Tuning a minibinder against a DUF1896 protein

The target is a DUF1896 domain-containing protein from Bacteroidota: MNRQHKELSWFKLSLLHFLYESHPELSDENDLLNTRGDQAAQIYSEAIRNGHNHQGAEELAHKELYKGLHFSKHDTLVSIIWNEFSGLIPMGDAKAFAIRFRGKAEAIFDKYRLNDEFAYSSEFKDLYTELTGAIAIWLEENEL

The starting binder has 67 residues: MSSFASETAREILRELAPEAFSESDPDSPRSKLLYVLYRVVLRAIDSGNEELTERYFSAFFRVLRRR

The predicted pose of the binder on its target:
């Protein structure tokens, strides 16, 4: 599978779906999709050639495909809305609210280094609290 | 945030809790928002973040004095 120019590959489709769900602000970034998809396909092919089974080759390819994308600002906002605001923001509206609120939250996110391990860091609690407070203040100022 | 300021903030919050949560309708938007703000004030105090403590406390007061 060494075509120079491929139609939509399974790796590119998987990444596109992931971005649509967890990084909607990135879902139309064609250079990201193409670069990551091609790199993942190359890693998969090399792993098979080096004696890995299909599962092992897939794991190596997926590691590169999703590198730097494991922390989702969108999923974090949705989770906060579901956990903390279920009586104030209808559960079915959480994803739409998170998209709308994302711009207001950028200054907060920018204070943190949001690497792939961030959700397991001690700073995650600080981010979670600050986002919760920002949503609460926004509701106080705009809905009450 | 000094330990004095932290203890003062906790004491004031504790004294306000009966008034904040004596609502006849605990499901009202006001009551639910007071609960969220109460939690983030406590978390800001626990983290020693004076700026966030003051910001969230101010929001808590604004909601509390609203009917």
């Amino acid at each position: 599978m060494n075509r120079q120019h491929k139609e939509l590959s399974w790796f590119k489709l998987s990444l596109l779906h992931f971005l649509y769900e967890s990084h909607p602000e990135l879902s139309d970034e064609n250079d990201l999709l193409n670069t990551r998809g091609d790199q993942a396909a190359q890693i998969y092919s090399e792993a098979i050639r080096n004696g890995h089974n299909h599962q092992g080759a897939e794991e190596l390819a997926h590691k590169e495909l999703y590198k730097g994308l494991h922390f989702s600002k969108h999923d974090t906002l949705v989770s906060i809305i579901w956990n903390e605001f279920s009586g104030l923001i209808p559960m079915g509206d959480a994803k739409a609210f998170a998209i709308r609120f994302r711009g207001k939250a950028e200054a907060i996110f920018d204070k943190y280094r949001l690497n792939d391990e961030f959700a397991y860091s001690s700073e995650f609690k600080d981010l979670y609290t600050e986002l919760t407070g920002a949503i609460a203040i926004w509701l106080e100022e705009n809905e009450l | 945030m000094s330990s004095f300021a932290s203890e003062t903030a906790r004491e004031i919050l504790r004294e306000l809790a009966p008034e904040a949560f004596s609502e006849s309708d605990p499901d009202s938007p006001r009551s639910k928002l007071l609960y969220v703000l109460y939690r983030v004030v406590l978390r800001a105090i626990d983290s020693g973040n004076e700026e966030l403590t003051e910001r969230y406390f101010s929001a808590f007061f604004r909601v509390l004095r609203r009917r």

The site comprises a helical stretch of the target from D126 to E141, the loop that follows it, and a patch around E84, F85, G87 and L88. The binder meets it mainly with its second and third helices. Nothing here is tested in the laboratory: all structures and effects on binding are computed. Each design mutates the template, meaning the best binder so far, and is compared with it. Mutations always belong to the binder.

1. Problem: V36, in helix 2, rests against the target's F85, while R62, in helix 3, forms a salt bridge with the target's E140. Does V36S+R62K represent an improvement in binding? Solution: No, a large regression is predicted, and the template stays. No reliable bound arrangement emerges, so there are no new contacts to read. Serine plausibly offers the aromatic ring too little nonpolar surface, but this design cannot separate that from the change to lysine.

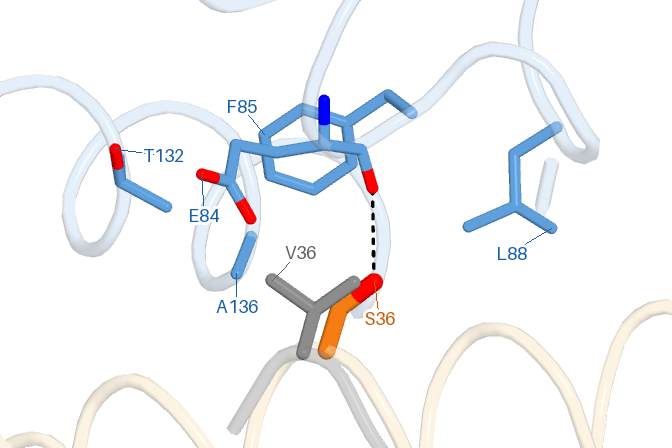
V36S near target E84, F85, L88, T132 and A136, with the old side chain gray, the new one orange and target residues blue. Only one of the repeated predictions is pictured each time, with dashes for its possible hydrogen bonds; the description keeps to bonds found in a majority of the models.

2. Problem: P29, early in helix 2, only grazes the target's L88 and L144. Could you say whether P29K is a favourable change? Solution: Yes, strongly favourable in the prediction, and it becomes the template. K29 lies against L88, while binder V40 gains contact with target T129 and binder V63 with target L144. The long hydrocarbon stem of lysine probably covers a leucine that the compact proline ring can hardly reach.

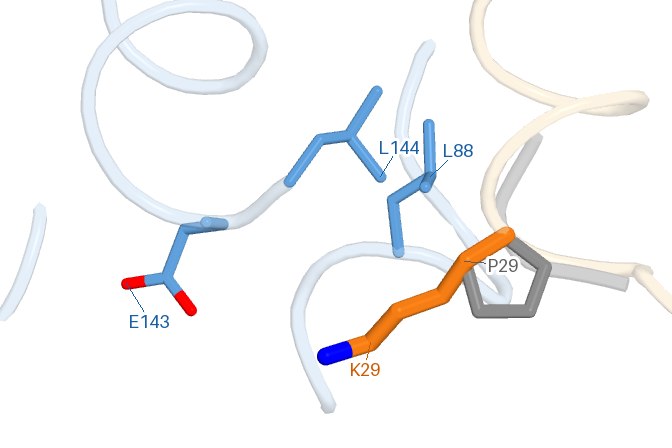
P29K with target L88, E143 and L144.

3. Problem: R39, in helix 2, makes a salt bridge with the target's E84. Does R39H cost us anything? Solution: Yes, binding is predicted to fall, so the mutation is dropped. H39 has no lasting contact with the target. Histidine is shorter than arginine and mostly uncharged, but a single substitution cannot tell us whether the cost comes from the missing bridge or from accommodating the ring.

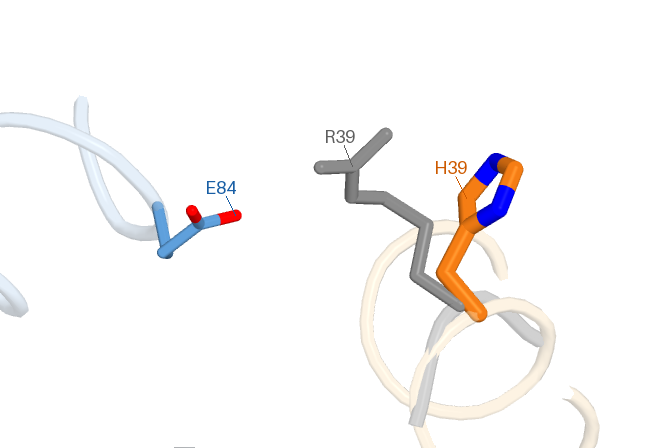
R39H with target E84.

4. Problem: A9, in helix 1, makes no regular contact with the target, and K32, in helix 2, leans on the target's G87 and L88. In what direction, if any, would A9I+K32I move binding? Solution: Upward, by prediction, and both mutations join the template. I32 keeps the same partners and I9 stays off the interface. Binder K29 and Y56 gain hydrogen bonds to the backbone of target L139 and E130, respectively, while binder L33 and V63 leave target L144 and binder V40 leaves target G133. Isoleucine may suit the nonpolar loop better, or may firm up the binder's fold at position 9; neither mutation can be credited alone.

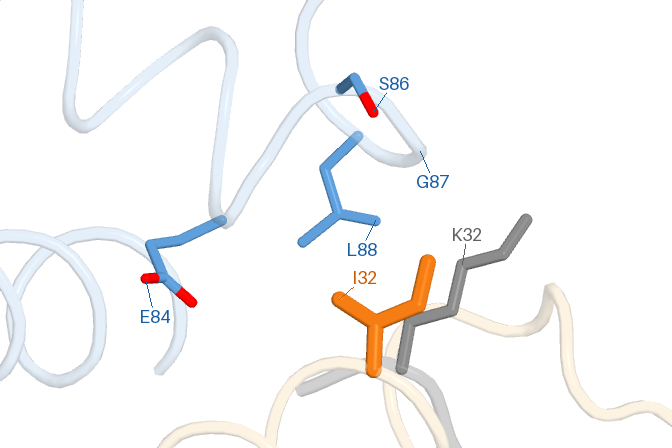
K32I with target E84, S86, G87 and L88.

5. Problem: V36 still sits against the target's F85. Which better describes V36H, a stronger binder than the template or a weaker one? Solution: A much weaker one is predicted, and valine stays. As in design 1, the complex has no dependable docked form. This time position 36 changes alone, so the loss belongs to it. A bulky, polar ring probably fits badly where a small nonpolar side chain meets phenylalanine.

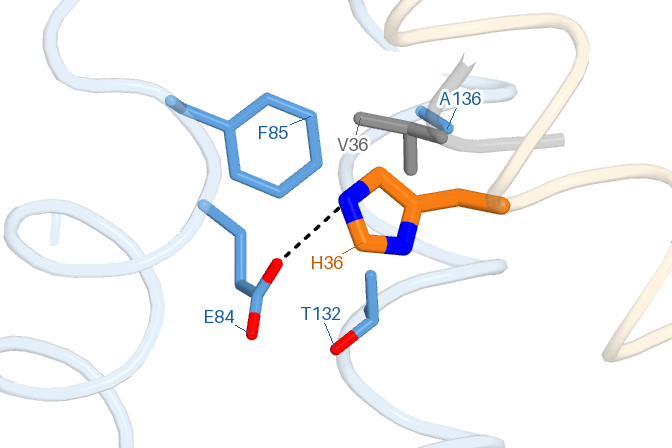
V36H with target E84, F85, T132 and A136.

6. Problem: Y56, in helix 3, covers the target's G133 and I137 and hydrogen bonds to the backbone of its E130. Is Y56F an improvement? Solution: Yes, an improvement is predicted, and F56 enters the template. The hydrogen bond disappears, but the ring presses on E130, G133 and I137. Glycine leaves a flat opening on a helix, well suited to an aromatic ring. The hydroxyl may cost more to remove from water than its bond repays.

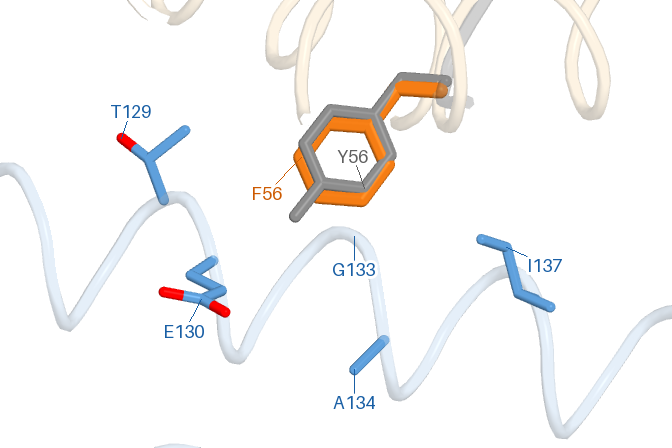
Y56F with target T129, E130, G133, A134 and I137.

7. Problem: R43, late in helix 2, touches the target's T129. Would you call R43E favourable? Solution: It is predicted to be neutral, neither favourable nor harmful, and arginine is retained. E43 still touches T129 and adds a hydrogen bond to it. That a full charge reversal matters so little suggests a tolerant position, where a new bond may merely replace one made with water.

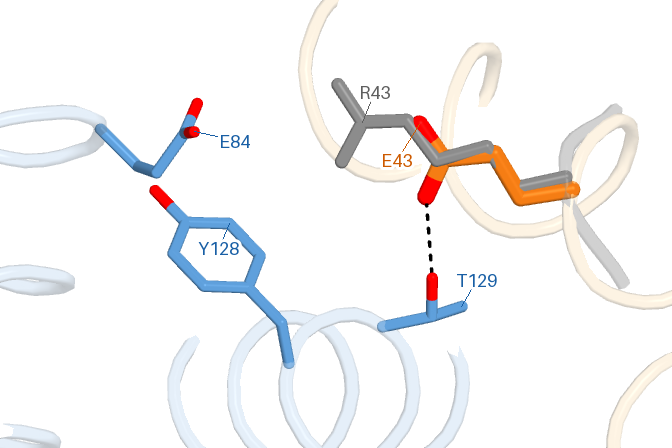
R43E with target E84, Y128 and T129.

8. Problem: In helix 3, L52 meets the target's E130 and V63 meets its E140. Does L52F+V63I cost us anything? Solution: No cost; predicted binding holds, though without a gain the template stays. F52 extends to target D126 as well as E130, and I63 remains on E140. Binder R55 forms a salt bridge with E130 but also nears the like charge of target K111, and binder V40 shifts from target T129 to G133. These effects may cancel, or extra nonpolar bulk may simply earn little against acidic residues.

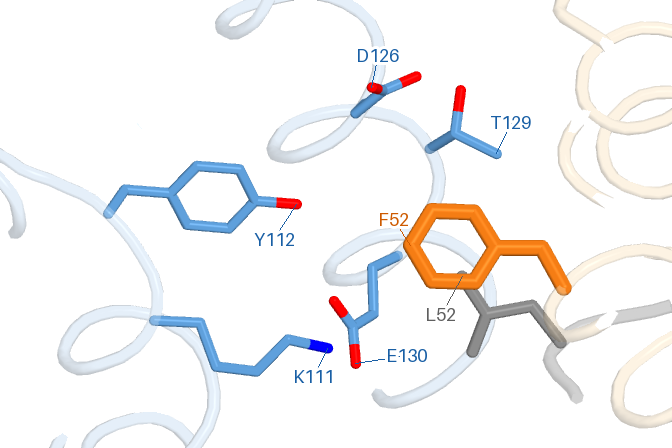
L52F with target K111, Y112, D126, T129 and E130.

9. Problem: R55, in helix 3, lies along the target's I137. Which way, if any, would R55V move binding? Solution: Downward, according to the prediction, so R55 stays. V55 only brushes I137, and binder K29 loses the hydrogen bonds it makes in the template to the backbone of target L139 and N142. Small gains elsewhere evidently do not compensate. Valine is nonpolar, but it is probably too short to replace the arginine stem.

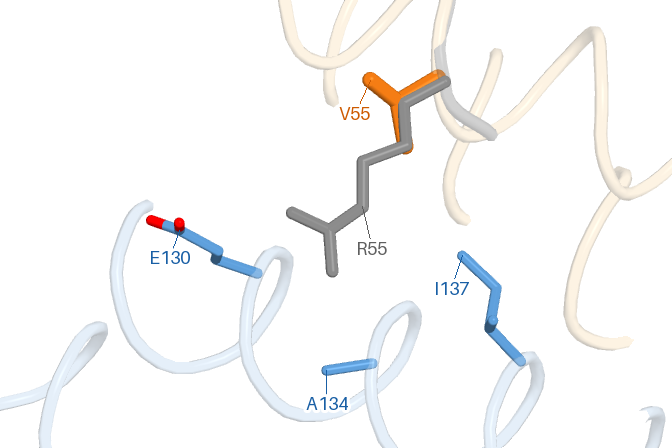
R55V with target E130, A134 and I137.

10. Problem: A5, in helix 1, is off the interface, whereas V36 contacts the target's F85. Is A5E+V36I a stronger binder than the template, or a weaker one? Solution: A weaker one is expected, and neither mutation is kept. I36 still meets F85, and E5 finds no partner on the target. Binder K29 loses its backbone hydrogen bonds and binder L33 loses target L139, both picking up target L144. The binder may be seated differently, but we cannot assign that to either mutation.

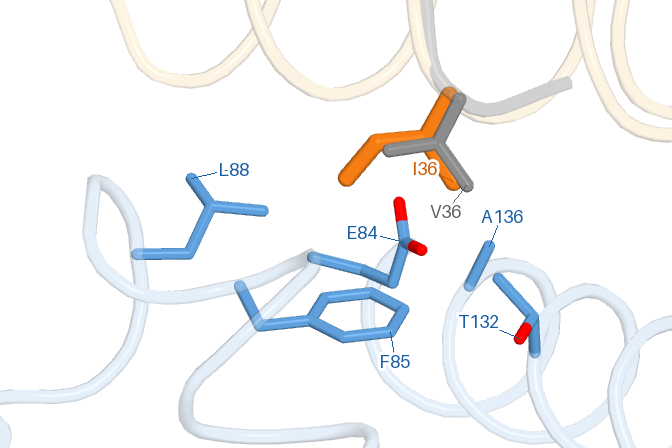
V36I with target E84, F85, L88, T132 and A136.

11. Problem: Y38 belongs to helix 2 but has no persistent contact with the target. Does Y38A improve binding? Solution: No, the prediction is a regression, and tyrosine remains. A38 makes no target contact either, so the interface offers no explanation. The large ring may support the binder's own fold, holding the binding helix in place.

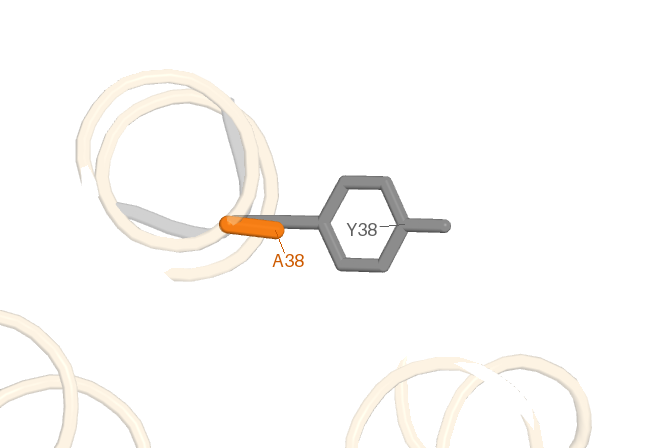
Y38A, with no target residue near enough to draw.

12. Problem: E23 and S24 sit in the loop before helix 2, clear of the target. Is E23K+S24V a favourable change? Solution: No, it is predicted to be unfavourable and is discarded. Neither new residue reaches the target, yet binder K29 loses its hydrogen bonds to target L139 and N142. An altered loop could shift the start of helix 2, though the contacts establish neither the cause nor which mutation matters.

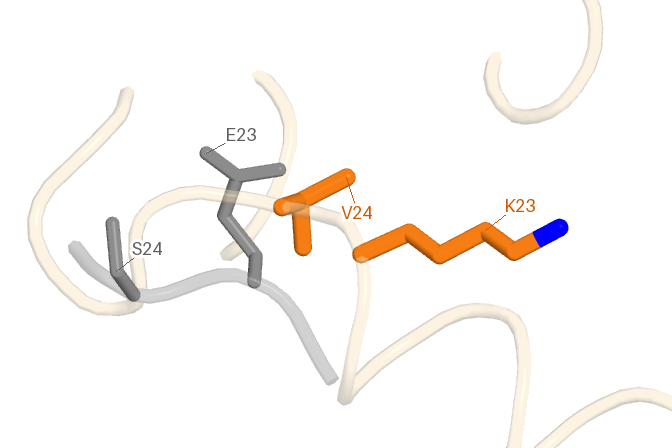
E23K+S24V, with no target residue within drawing range.

13. Problem: V36 contacts the target's F85, and R43 its T129. Do we pay anything for V36I+R43E? Solution: No; modelled binding holds level, and the template is unchanged. I36 stays on F85 and E43 again hydrogen bonds to T129. Binder K29 trades its backbone bonds with target L139 and N142 for one with target E143, and binder L33 loses L139. Since R43E alone is neutral, isoleucine appears tolerable at 36. That casts suspicion on A5E in design 10, without proving it responsible.

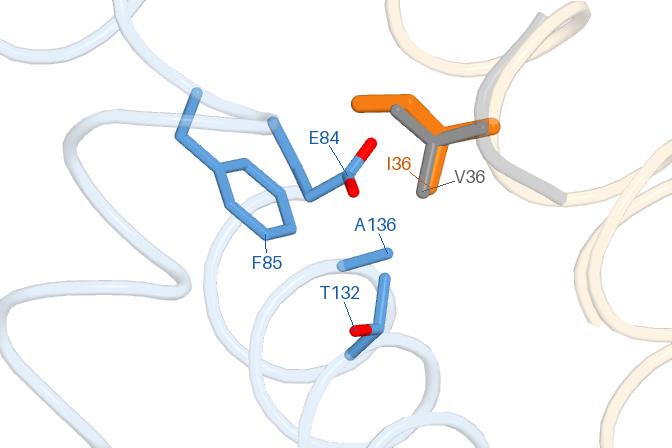
V36I with target E84, F85, T132 and A136.

14. Problem: S58, in helix 3, does not engage the target. In what direction, if any, would S58E move binding? Solution: Downward in the computed comparison, so serine stays. E58 does not engage it either, while binder K29 loses its bond to target N142 and touches target L144. Added negative charge may be unwelcome near this acidic target helix, but no direct contact shows it.

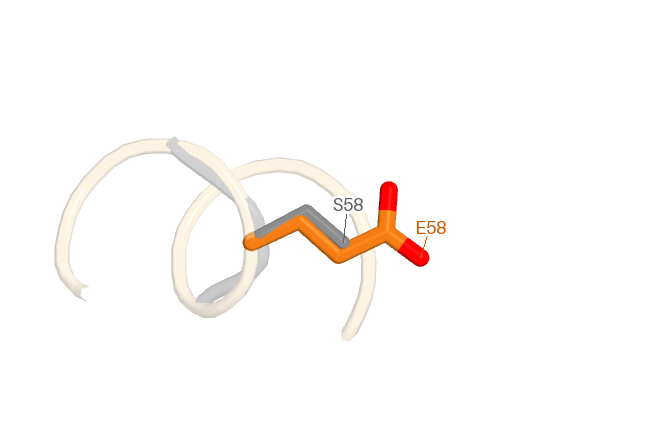
S58E, with no target residue close enough to show.

15. Problem: E15 lies in helix 1, off the interface. Does E15R make a stronger binder or a weaker one? Solution: A weaker one, by prediction, and it is set aside. R15 stays out of contact. Binder K29 exchanges its bond to target N142 for a salt bridge with target E143, and binder L33 and R66 reach target L144. These changes do not explain the loss; reversing the charge may upset interactions within the binder.

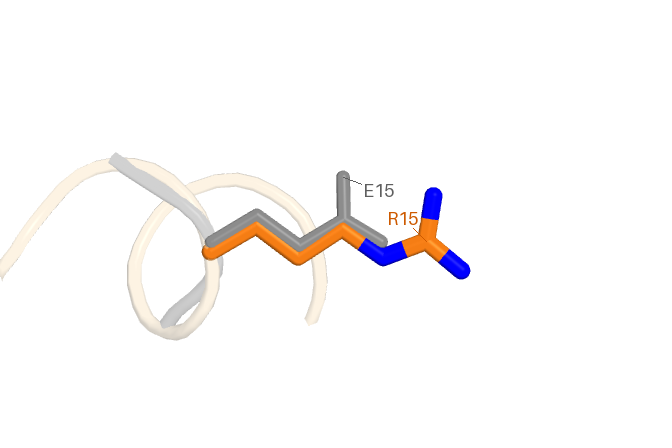
E15R, with no target residue nearby to draw.

16. Problem: R39 pairs with the target's E84 through a salt bridge. Does R39Q represent an improvement? Solution: No; predicted binding is neither better nor worse, and R39 stays. Q39 has no stable target contact, and binder V40 regains target G133. The bridge thus seems dispensable, so the loss in design 3 more likely reflects something particular to histidine.

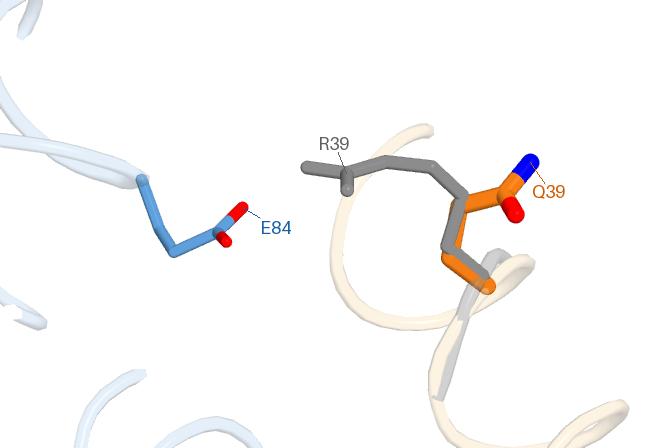
R39Q with target E84.

17. Problem: R55 rests on the target's I137. Could you say whether R55Y is favourable? Solution: The prediction is neutral, so the template keeps arginine. Y55 maintains the contact with I137, and binder V40 touches target G133. Read alongside R55V, this suggests that reach matters more than charge here: a long stem or a ring can cover the isoleucine, whereas valine falls short.

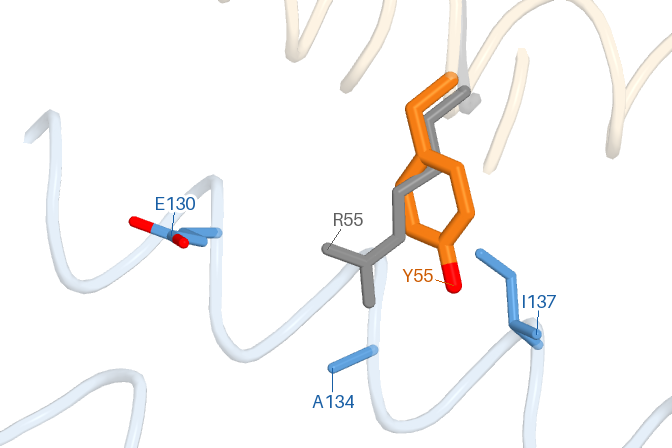
R55Y with target E130, A134 and I137.

18. Problem: L37, in helix 2, covers the target's A136. Does L37T cost us anything? Solution: Yes, a loss of binding is predicted, and leucine is retained. T37 scarcely reaches A136, and binder K29 loses its bonds to target L139 and N142. Because alanine projects so little, the binder must supply the bulk, and a shorter, polar threonine probably leaves a gap.

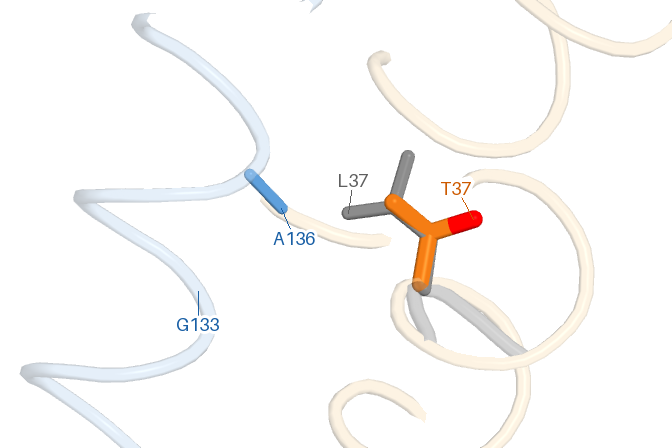
L37T with target G133 and A136.

19. Problem: The template's R39 is still salt-bridged to the target's E84. Which way, if any, would R39A move binding? Solution: In no direction; predicted binding stays put, and so does the template. A39 has no sustained contact with the target. With alanine and glutamine both tolerated, the bridge probably contributes little, as is common for charge pairs exposed to water. Why histidine fares worse remains unexplained by the contacts.

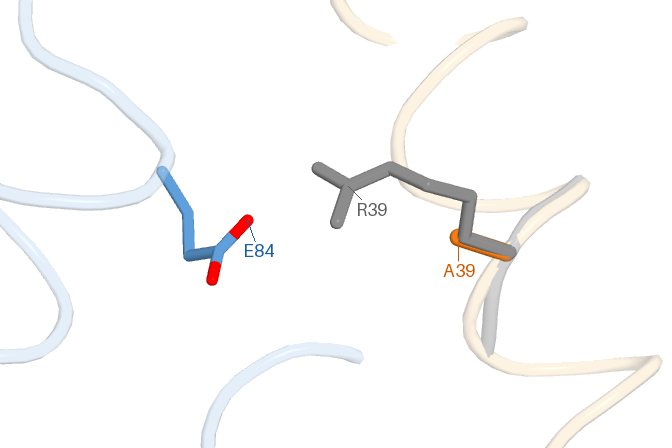
R39A with target E84.

The best binder overall is design 6, which carries A9I+P29K+K32I+Y56F and is predicted to bind far better than the start, with a confidently modelled interface.

Its sequence is: MSSFASETIREILRELAPEAFSESDPDSKRSILLYVLYRVVLRAIDSGNEELTERFFSAFFRVLRRR

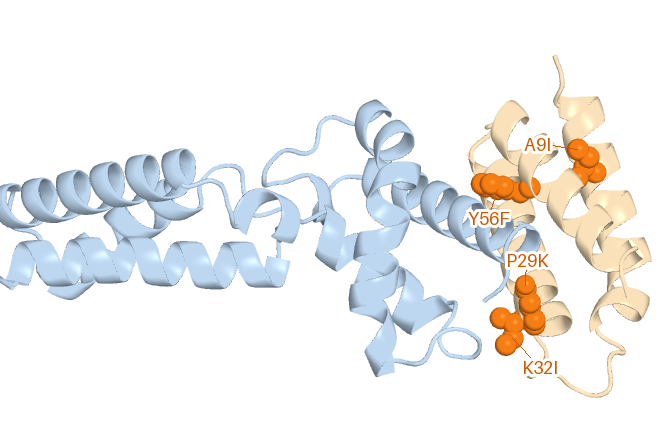
The whole final complex, with the target pale blue, the binder pale orange and the side chains that differ from the start as orange spheres.

What does this target want from a binder? The predictions favour close nonpolar packing, despite the site's many acidic residues. On helix 2, they favour lysine at 29, reaching target L88 and the backbone of L139 and N142; a compact nonpolar residue at 36 against target F85; and the bulk of leucine at 37 over target A136. Isoleucine at 32 suits the target's G87 and L88, although its predicted benefit is seen only together with I9. On helix 3, they favour phenylalanine at 56 across target G133 and I137, and a long or aromatic side chain at 55 to cover I137.

Binder L33, V40 and A59 complete the packing, and binder R62 and R66 pair with target E140, but none is varied alone. Position 43 accepts either charge, position 39 can give up its salt bridge, and larger residues at 52 and 63 together bring no predicted gain. The predictions argue against histidine at 36 or 39, probably serine at 36, and short replacements such as threonine at 37 or valine at 55. They also discourage treating residues off the interface as free to change, since Y38A, E15R, S58E and E23K+S24V all lower predicted binding without touching the target.